The binder, an antibody Fv, covers a face of LIN-7 homolog B where a run of strands lies beside a helix, with loops and a short helical turn around the edges. Hydrophobic side chains line the groove between strand and helix, and charged ones ring it. All structures here are models of the complex, and every binding outcome is predicted from them rather than measured.

Target: GSSGSSGVVELPKTDEGLGFNIMGGKEQNSPIYISRVIPGGVADRHGGLKRGDQLLSVNGVSVEGEQHEKAVELLKAAQGSVKLVVRSGPSSG

Starting design: VH: QVQLQESGPGLVKPSQTLSLTCSFSGFSIDTLYYLLGWIRQPSGKGLEWLAHIGRRDKTDYNPSLKSRLTISKDTSKNQVSLKITSVTAADTAVYFCARLDTFLVGFDDWGQGTLVTVSS VL: DIQMTQSTSSLSASVGDRVTITCRASQDIEKYLSWYQQKPGKAVKLLIYYALTLHSGVPSRFSGSGSGTDYTLTISSLQQEDFATYFCLQGDELPATFGQGTKLEIK

Here is the predicted structure of the unmutated complex.
């Protein structure tokens, strides 16, 4: 299959949170990636975001090559909704 | 900037209710990002998570103690309180409040703790 | 409940030593592990979260590693201020549970 395809996922910021966790970052010699999609949470219900996807940007701001904390700051700062650009990870490592 | 301070009775008699207050500043628990939790440490022993509370009174309790615990907040005063009913000597510990950052999945700021002794 | 085991309760070392402290979970915790430093009379300090990520303001001599059930905290060159008790916490599922702690003492 084609690897590295990107997609756009737009999630509402509600009282339930966004329903996913991220790991990785520059300090870990790793891309920032979706480490968990919480079952039944906002991201799970909306679809389009999968464990292992690389996070490329948050609301138009690139997180490629950035520290983990930068991505966290952008997610915390988002209001109303958050638009994520992600790249699918390889399905079999 | 971020400050947390525990306040408690010091000494409580067995069978009574232990009440603790955490006063905090520099952040809000009316956001999705932070919860405030209680953790205790009996003398010479490890740490035990008790409860945490966040936005819209979302609460979680340690199930081993759930029947005796009540956590509550007063957002206007930036305070969180914990009550433990029917205390025994086993409840003697240093009690900490700590901020849980939900993005880090970790307690990134802690108070200095307050000792509570349960004794006749 | 997930049990977290730190098999070494105390460890003696000298300034300049490389020190490792281990933490084992009773099941896979998917790197939802954090490390803390506790000194008498001081607030507990977060060192590492997500098993590998150094918390802001923590000296670079601290590092974390591991996955699955086995995790380590490493201090690459021990300093005088590093003598403390260190413990791990799993945040994979509730109740959050801590290791018993490893006290690092001056030799």
């Amino acid at each position: 299959g084609s690897s590295g395809s990107s997609g756009v996922v737009e999630l509402p910021k509600t009282d339930e949170g966004l329903g996913f966790n991220i790991m990785g970052g520059k300090e870990q010699n790793s891309p920032i990636y979706i480490s968990r999609v919480i079952p039944g949470g906002v991201a799970d219900r909306h679809g389009g975001l999968k464990r292992g996807d690389q996070l490329l940007s948050v609301n138009g701001v690139s997180v490629e090559g950035e520290q983990h904390e930068k991505a966290v700051e952008l997610l915390k700062a988002a209001q109303g909704s958050v638009k994520l650009v992600v790249r699918s990870g390889p399905s079999s490592g | 900037q971020v400050q947390l301070q525990e306040s408690g009775p010091g000494l409580v008699k067995p069978s009574q209710t232990l009440s603790l207050t955490c006063s905090f500043s520099g952040f809000s628990i009316d956001t999705l990002y932070y919860l405030l939790g209680w953790i205790r440490q009996p003398s010479g022993k490890g740490l035990e998570w008790l409860a945490h509370i966040g936005r819209r009174d979302k609460t979680d309790y340690n199930p081993s103690l759930k029947s005796r615990l009540t956590i509550s907040k007063d957002t206007s005063k930036n305070q969180v309180s914990l009550k433990i009913t029917s205390v025994t000597a086993a409840d003697t510990a240093v009690y900490f409040c700590a901020r849980l950052d939900t993005f880090l999945v970790g307690f990134d700021d802690w108070g200095q703790g307050t000792l509570v002794t349960v004794s006749s | 409940d997930i049990q977290m085991t730190q098999s070494t309760s105390s460890l003696s070392a000298s300034v300049g030593d490389r020190v490792t402290i281990t933490c084992r979970a009773s099941q896979d915790i998917e790197k939802y592990l954090s490390w803390y430093q506790q000194k008498p009379g001081k607030a507990v300090k977060l060192l590492i979260y997500y098993a590998l990520t150094l918390h802001s303001g923590v000296p670079s001599r601290f590092s974390g590693s591991g996955s699955g059930t086995d995790y380590t905290l490493t201090i690459s060159s021990l300093q005088q201020e590093d003598f403390a008790t260190y413990f791990c916490l799993q945040g994979d599922e509730l109740p959050a549970t801590f290791g018993q702690g490893t006290k690092l003492e001056i030799k």

Binder residues are marked HC (heavy chain) or LC (light chain) and numbered sequentially along each chain, not by an antibody scheme. Residues without a chain label belong to the target. Each trial is compared with the template, the best design so far, which is initially the starting design.

Trial 1 is HC Y33D, in CDR-H1. HC Tyr33 lies against Lys76 on the helix and hydrogen-bonds to its backbone and to Lys13. On a quick pass, the edit seems to hurt predicted binding badly. The variant cannot be placed reliably on the target. An acid might look suited to the nearby lysines, but aspartate probably lacks the reach and broad surface of the ring.

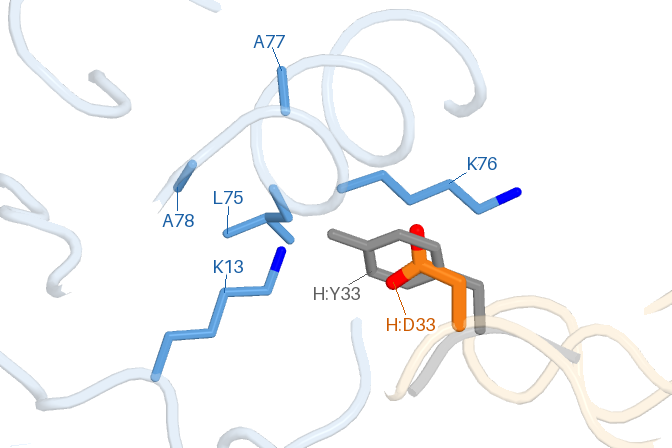
HC Y33D near Lys13 and Lys76, with the old side chain in gray, the new one in orange and target residues in blue. These views use one predicted model apiece and draw its polar contacts as dashes; the text goes by what most predictions agree on, which may be fewer bonds.

Trial 2 is HC Y34L + LC E30L. HC Tyr34 only grazes Lys76, while LC Glu30, in CDR-L1, forms a salt bridge with Arg36. In comparison to the template, the binder shows a large loss of predicted affinity. Its docking is uncertain. Leucine cannot keep the salt bridge, though either edit could be responsible.

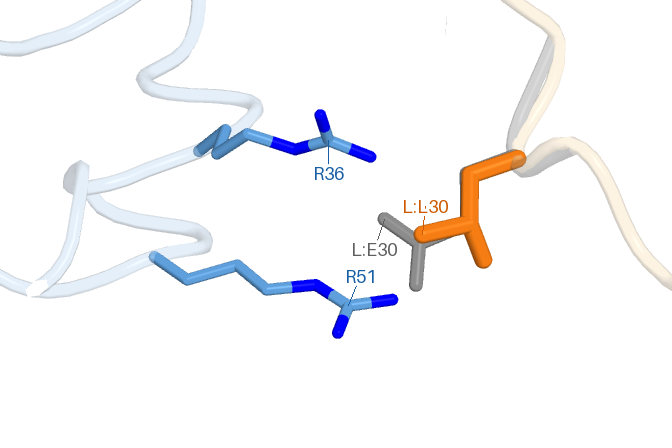
LC E30L beside Arg36 and Arg51, with the variant overlaid on the template's pose.

Trial 3 changes that partner of Arg36 alone, with LC E30Y. Assessed against the target, the variant suffers a large computed loss in affinity. No dependable binding mode emerges. Both uncharged replacements tried here accompany a loss, which suggests that this basic patch needs the carboxylate.

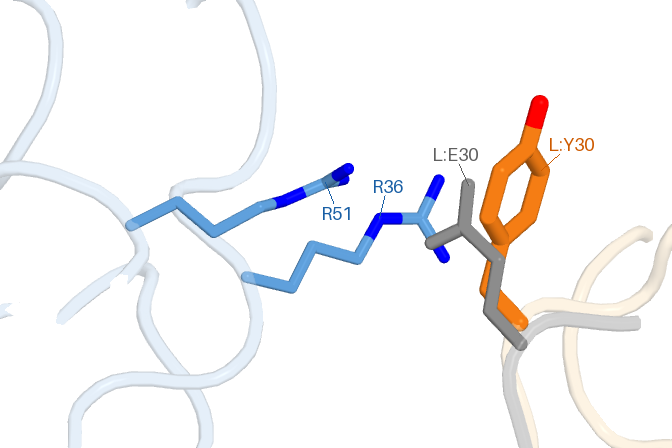
LC E30Y beside Arg36 and Arg51.

Trial 4 is HC Y33F + HC F103R. HC Tyr33 hydrogen-bonds to Lys13 and the Lys76 backbone, and HC Phe103, in CDR-H3, rests on Val72, Leu75 and Lys76. At first look, the pair seems to weaken modeled binding sharply. The complex is poorly defined. Putting a positive charge against a greasy surface beside a lysine is a plausible cause, but the missing hydroxyl is not tested separately.

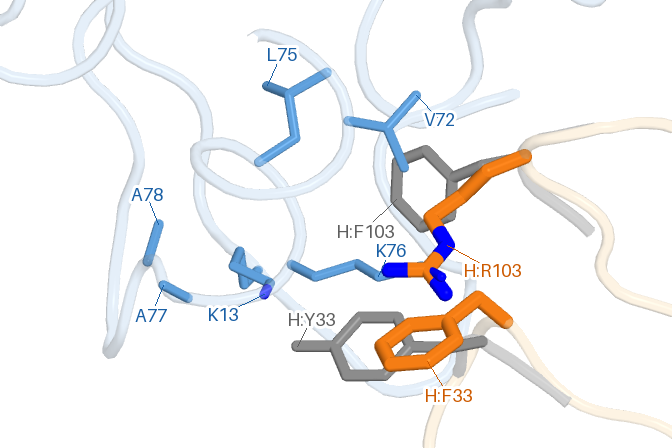
HC Y33F + HC F103R near Lys13, Val72, Leu75 and Lys76, overlaid on the template's pose.

Trial 5, HC Y33E + HC Y34D, replaces the tyrosine lying against Lys76 and the neighbor that brushes it. Relative to the template, predicted affinity falls steeply. The model finds no trustworthy placement. As in trial 1, opposite charge seems a poor substitute for aromatic surface, although the two edits cannot be separated.

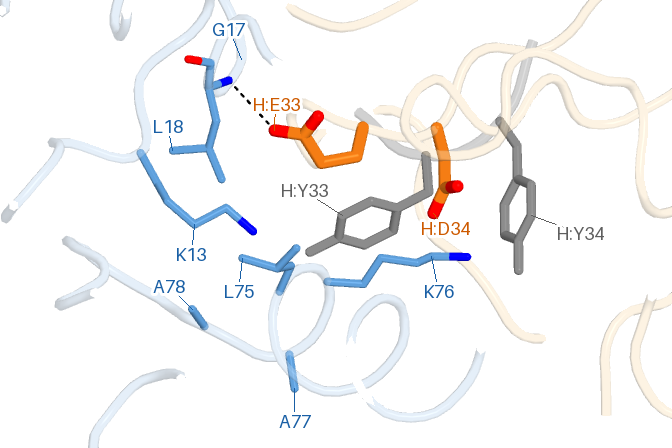
HC Y33E + HC Y34D near Lys13, Leu18, Leu75 and Lys76.

Trial 6 is LC Y50W, in CDR-L2, where LC Tyr50 sits against Met23 on a strand and His68 on the helix. This variant comes out with a large loss in computed affinity. Its position on the target is unresolved. The space by those residues may be too tight for a fused double ring.

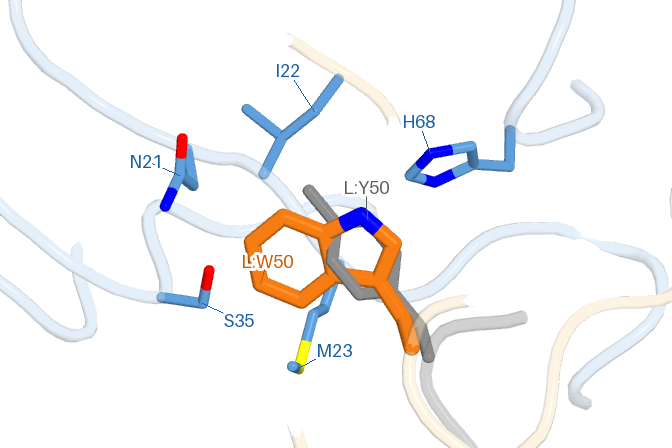
LC Y50W near Asn21, Met23 and His68.

Trial 7, HC F103Y, adds a hydroxyl to the ring that contacts Val72, Leu75 and Lys76. A quick pass suggests that it hurts predicted binding. No firm pose is available to inspect, but the hydroxyl may point into a hydrophobic site where it loses water and finds no partner.

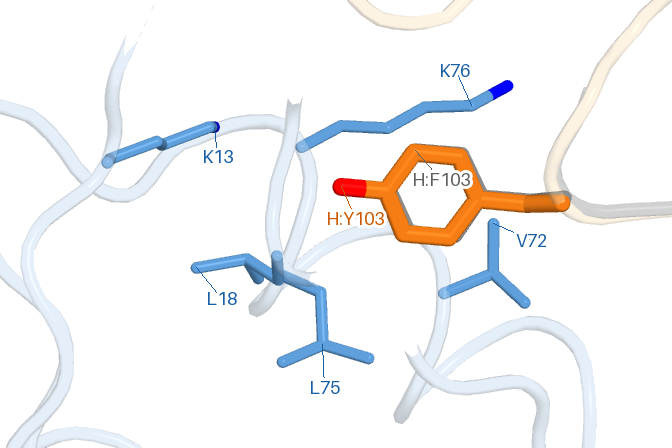
HC F103Y near Leu18, Val72, Leu75 and Lys76.

Trial 8 is HC Y34R + LC Y32H. HC Tyr34 lightly touches Lys76. LC Tyr32 hydrogen-bonds to Asn21 and Ser35 and lies across Asn21, Met23 and Arg36. Compared with the template, the binder is predicted to lose much of its affinity. The docking is unreliable. Histidine may be too short to span the strands, and arginine may repel Lys76, with the share of each unknown.

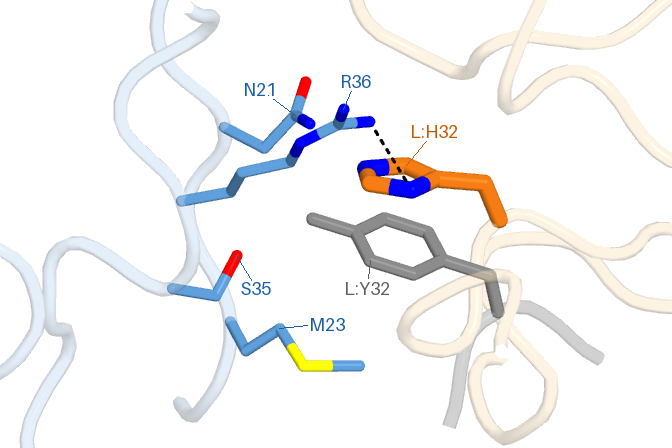
LC Y32H near Asn21, Met23, Ser35 and Arg36.

Trial 9, HC F103L, puts an aliphatic side chain in place of the ring on Val72, Leu75 and Lys76. Against the target, the variant shows a large modeled loss in affinity. It settles into no clear orientation. Hydrophobicity alone appears insufficient, and the site probably needs the size and flat face of a ring.

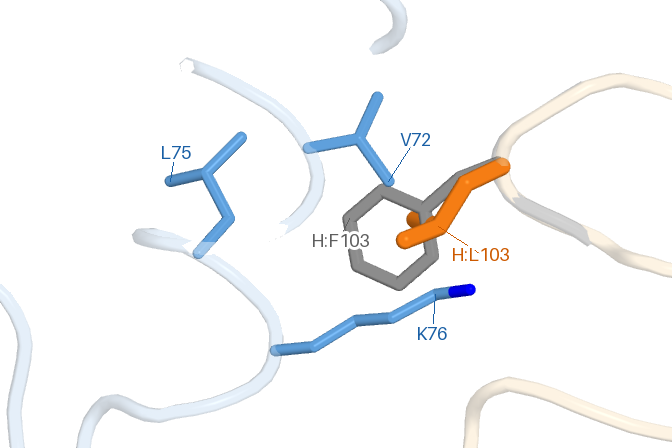
HC F103L near Val72, Leu75 and Lys76, overlaid on the template's pose.

Trial 10 is LC S56G, in CDR-L2, where LC Ser56 makes only glancing contact with Glu69. On a quick pass, the edit seems to help predicted binding. The backbone of LC Gly56 now hydrogen-bonds to Glu69, perhaps because glycine lets the loop approach the helix more closely. This variant becomes the template.

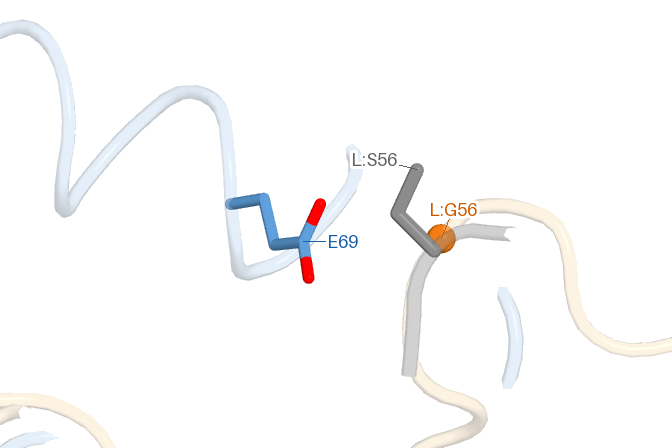
LC S56G beside Glu69.

Trial 11 is HC F103W + LC T53N. HC Phe103 rests on Val72, Leu75 and Lys76, while LC Thr53 contacts Glu27 and His68 and hydrogen-bonds to Gln28. In comparison to the template, the binder shows a large gain in predicted affinity. HC Trp103 keeps the helix contacts and reaches across the groove to Leu18, Phe20 and Ile22. LC Asn53 hydrogen-bonds to Glu27, Gln28 and the Gly24 backbone. Elsewhere, LC Tyr49 picks up Glu69, and HC Tyr33 loses Lys13 in this model. A better-filled groove and a richer polar network could both contribute, and neither edit is isolated. Both enter the template.

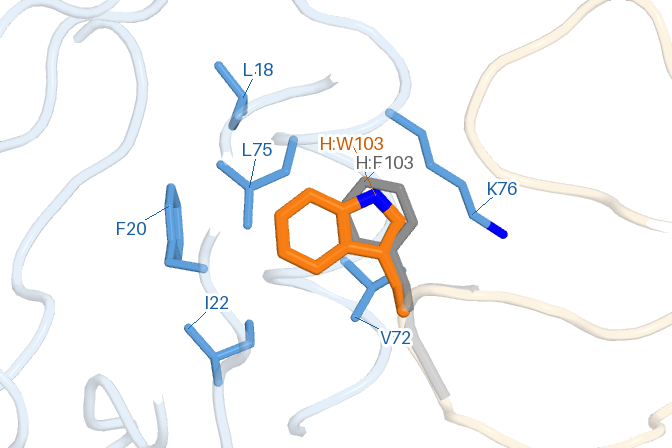
HC F103W among Leu18, Phe20, Ile22, Val72, Leu75 and Lys76.

Trial 12 is LC Y32V. In this template, LC Tyr32 hydrogen-bonds to Asn21 and Arg36 and also covers Met23. Assessed against the target, the variant takes a large loss in computed affinity. LC Val32 keeps no lasting contact. The salt bridge from LC Glu30 to Arg36 also goes, as does the hydrogen bond from LC Asn53 to Gln28, though the LC Leu52 backbone gains one to Gln28. The tyrosine appears to steady the light chain beyond its own contacts.

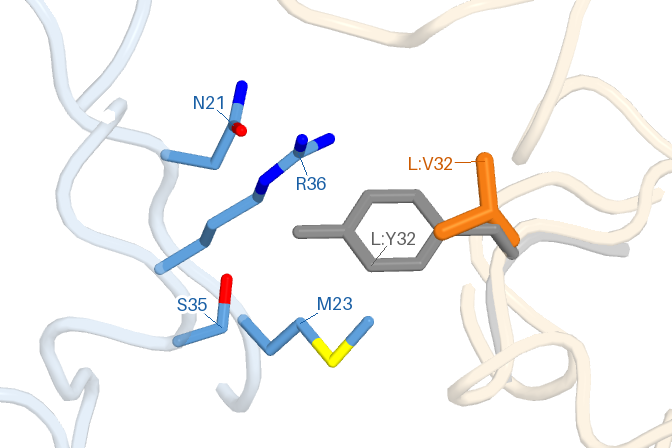
LC Y32V near Asn21, Met23, Ser35 and Arg36.

Trial 13 is HC L104A, in CDR-H3, where HC Leu104 only skims His68, Glu69 and Val72. At first look, the edit seems to damage modeled binding severely. The complex no longer has a well-defined arrangement. Such light contacts do not explain the loss, but the leucine may support the loop that carries HC Trp103.

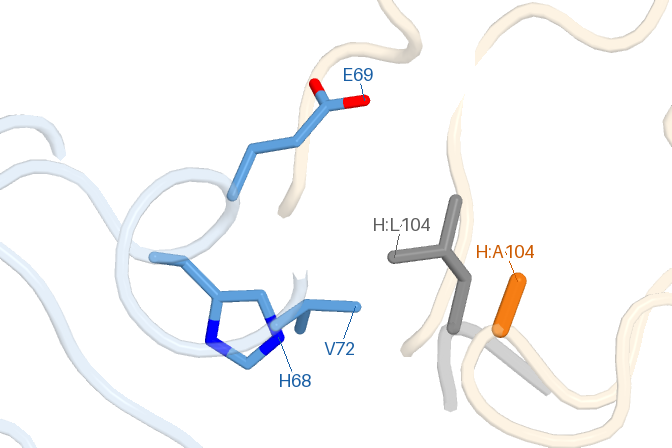
HC L104A near His68, Glu69 and Val72.

Trial 14, LC Y50F, removes the hydroxyl from the ring against Met23 and His68. Relative to the template, the binder gains predicted affinity. LC Phe50 touches the same residues, so the contacts offer no explanation. Together with trial 6, the result suggests a snug site that prefers a compact, nonpolar ring. The edit joins the template.

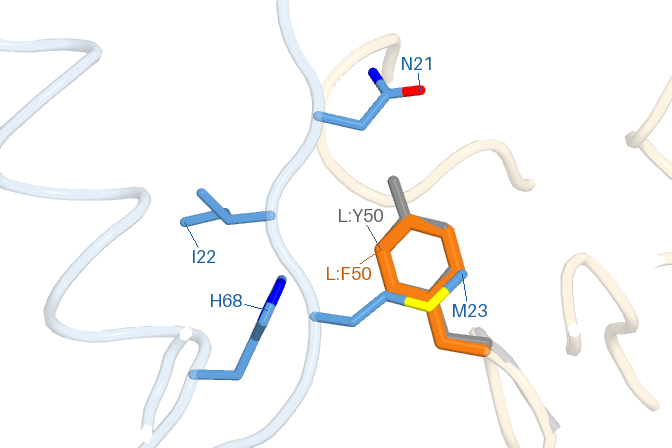
LC Y50F near Asn21, Ile22, Met23 and His68.

Trial 15 is HC Y33W + LC D92S. Here HC Tyr33 lies on Lys76 and hydrogen-bonds to its backbone and, once more, to Lys13. LC Asp92, in CDR-L3, forms a salt bridge with Arg36. The variant comes out with a gain in computed affinity. HC Trp33 stays against Lys76 without those hydrogen bonds, and LC Ser92 hydrogen-bonds to Arg36 through both backbone and side chain. HC Leu32 gains contact with Lys13 and Thr14, while LC Gly56 loses its bond to Glu69. Aromatic cover of Lys76 may matter more than the tyrosine's hydrogen bonds, but credit cannot be divided between the edits. Both are carried forward.

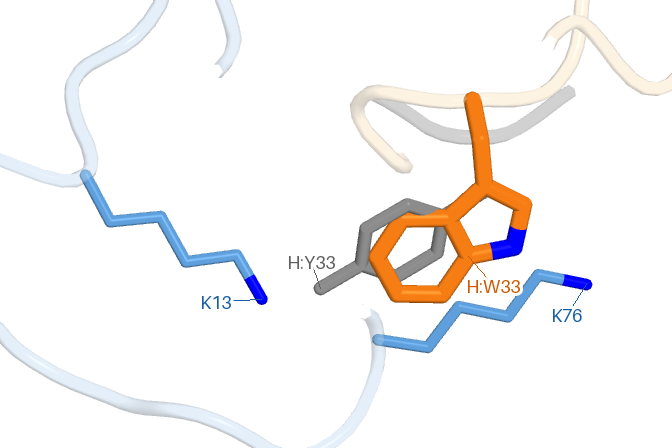
HC Y33W near Lys13 and Lys76.

Trial 16 is HC W103F + LC F50V. HC Trp103 spans the groove from Leu18, Phe20 and Ile22 to the helix, and LC Phe50 contacts Met23 and His68. A quick pass suggests that the pair hurts predicted binding badly. The binder cannot be docked with any certainty. Both edits shrink hydrophobic side chains and may leave gaps, though neither is tested alone.

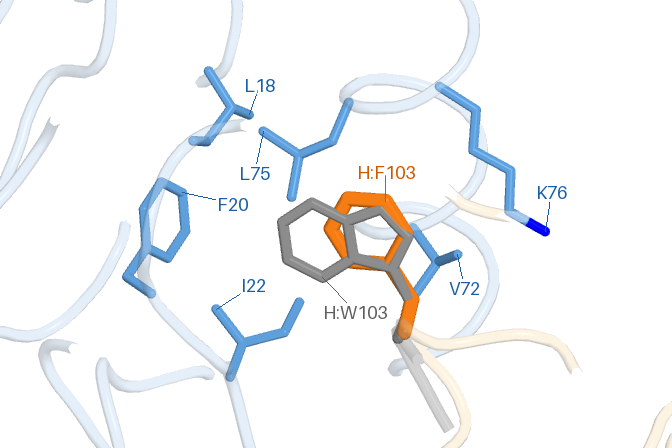
HC W103F among Leu18, Phe20, Ile22, Val72, Leu75 and Lys76.

Trial 17 is HC L32V + HC L104F. HC Leu32 lies along Lys13, Thr14 and Asp15, while HC Leu104 has no persistent target contact in this template. Compared with the template, the binder shows a loss of predicted affinity. HC Val32 shifts to Asp15, Glu16 and Gly17, and HC Phe104 meets His68, Glu69 and Val72. HC Trp33 also gains Lys13, HC Tyr34 hydrogen-bonds to Lys76, and LC Gly56 regains Glu69. These added contacts do not account for the loss. Either a poorer fit along the target loop or strain in CDR-H3 is possible.

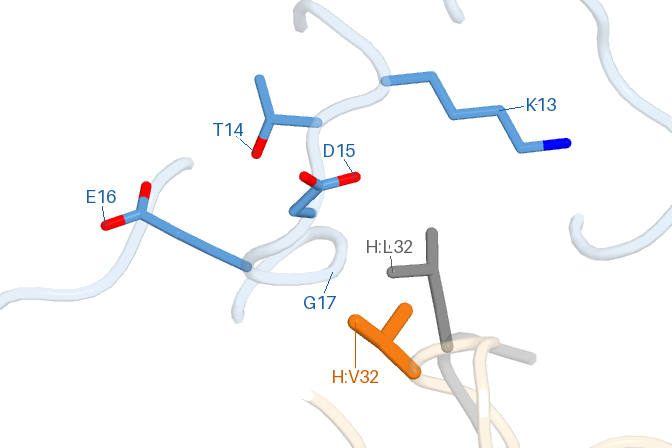
HC L32V beside the stretch from Lys13 to Gly17.

Trial 18 is HC Y34H + HC D101G. HC Tyr34 is in marginal contact with Lys76, and HC Asp101, in CDR-H3, forms a salt bridge with it. Against the target, the variant shows a large modeled loss in affinity. No reliable pose results. Glycine removes the salt bridge and may loosen the loop, but the histidine could also contribute.

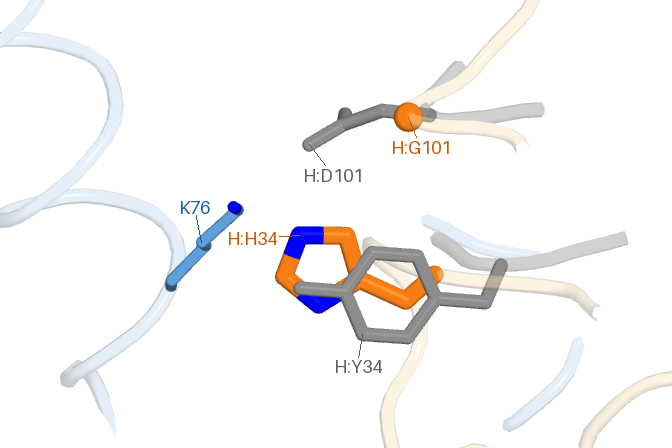
HC Y34H + HC D101G beside Lys76.

The best design overall is the template from trial 15, carrying HC Y33W + HC F103W + LC Y50F + LC T53N + LC S56G + LC D92S. It is predicted to bind far better than the starting design, and its interface is modeled with confidence.

Final design: VH: QVQLQESGPGLVKPSQTLSLTCSFSGFSIDTLWYLLGWIRQPSGKGLEWLAHIGRRDKTDYNPSLKSRLTISKDTSKNQVSLKITSVTAADTAVYFCARLDTWLVGFDDWGQGTLVTVSS VL: DIQMTQSTSSLSASVGDRVTITCRASQDIEKYLSWYQQKPGKAVKLLIYFALNLHGGVPSRFSGSGSGTDYTLTISSLQQEDFATYFCLQGSELPATFGQGTKLEIK

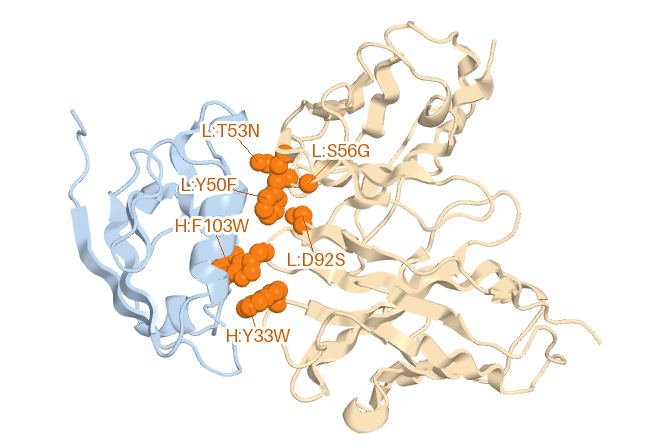
The whole final complex, with the target in pale blue, the binder in pale orange and side chains that differ from the start as orange spheres.

The predictions favor aromatic side chains matched in size to each site. HC 103 does best as tryptophan, which reaches Leu18, Phe20 and Ile22 as well as the helix, while leucine and tyrosine both fare worse than phenylalanine. LC 50 favors phenylalanine against Met23 and His68, ahead of tyrosine and tryptophan. HC 33 suits a large ring over Lys76, and LC 32 suits tyrosine across Asn21, Met23 and Arg36.

Around that core, the models favor keeping LC Glu30 paired with Arg36 and Arg51, and HC Asp101 with Lys76. HC Arg55 and HC Arg56 pair with Asp15, though neither is varied. Glycine is favored at LC 56, even though its hydrogen bond comes and goes. Asparagine at LC 53 and serine at LC 92 supply hydrogen bonds to Glu27 and Gln28 and to Arg36, respectively, but their gains, like those of both tryptophans, come in paired edits.

The predictions argue against swapping the rings for acids or small aliphatic side chains, putting a hydroxyl or charge in the groove, and neutralizing LC Glu30. They also counsel care with residues that hardly touch the target: HC Leu104 is best left in place, and every variant that changes HC Tyr34 is predicted to bind far worse, albeit always alongside another edit.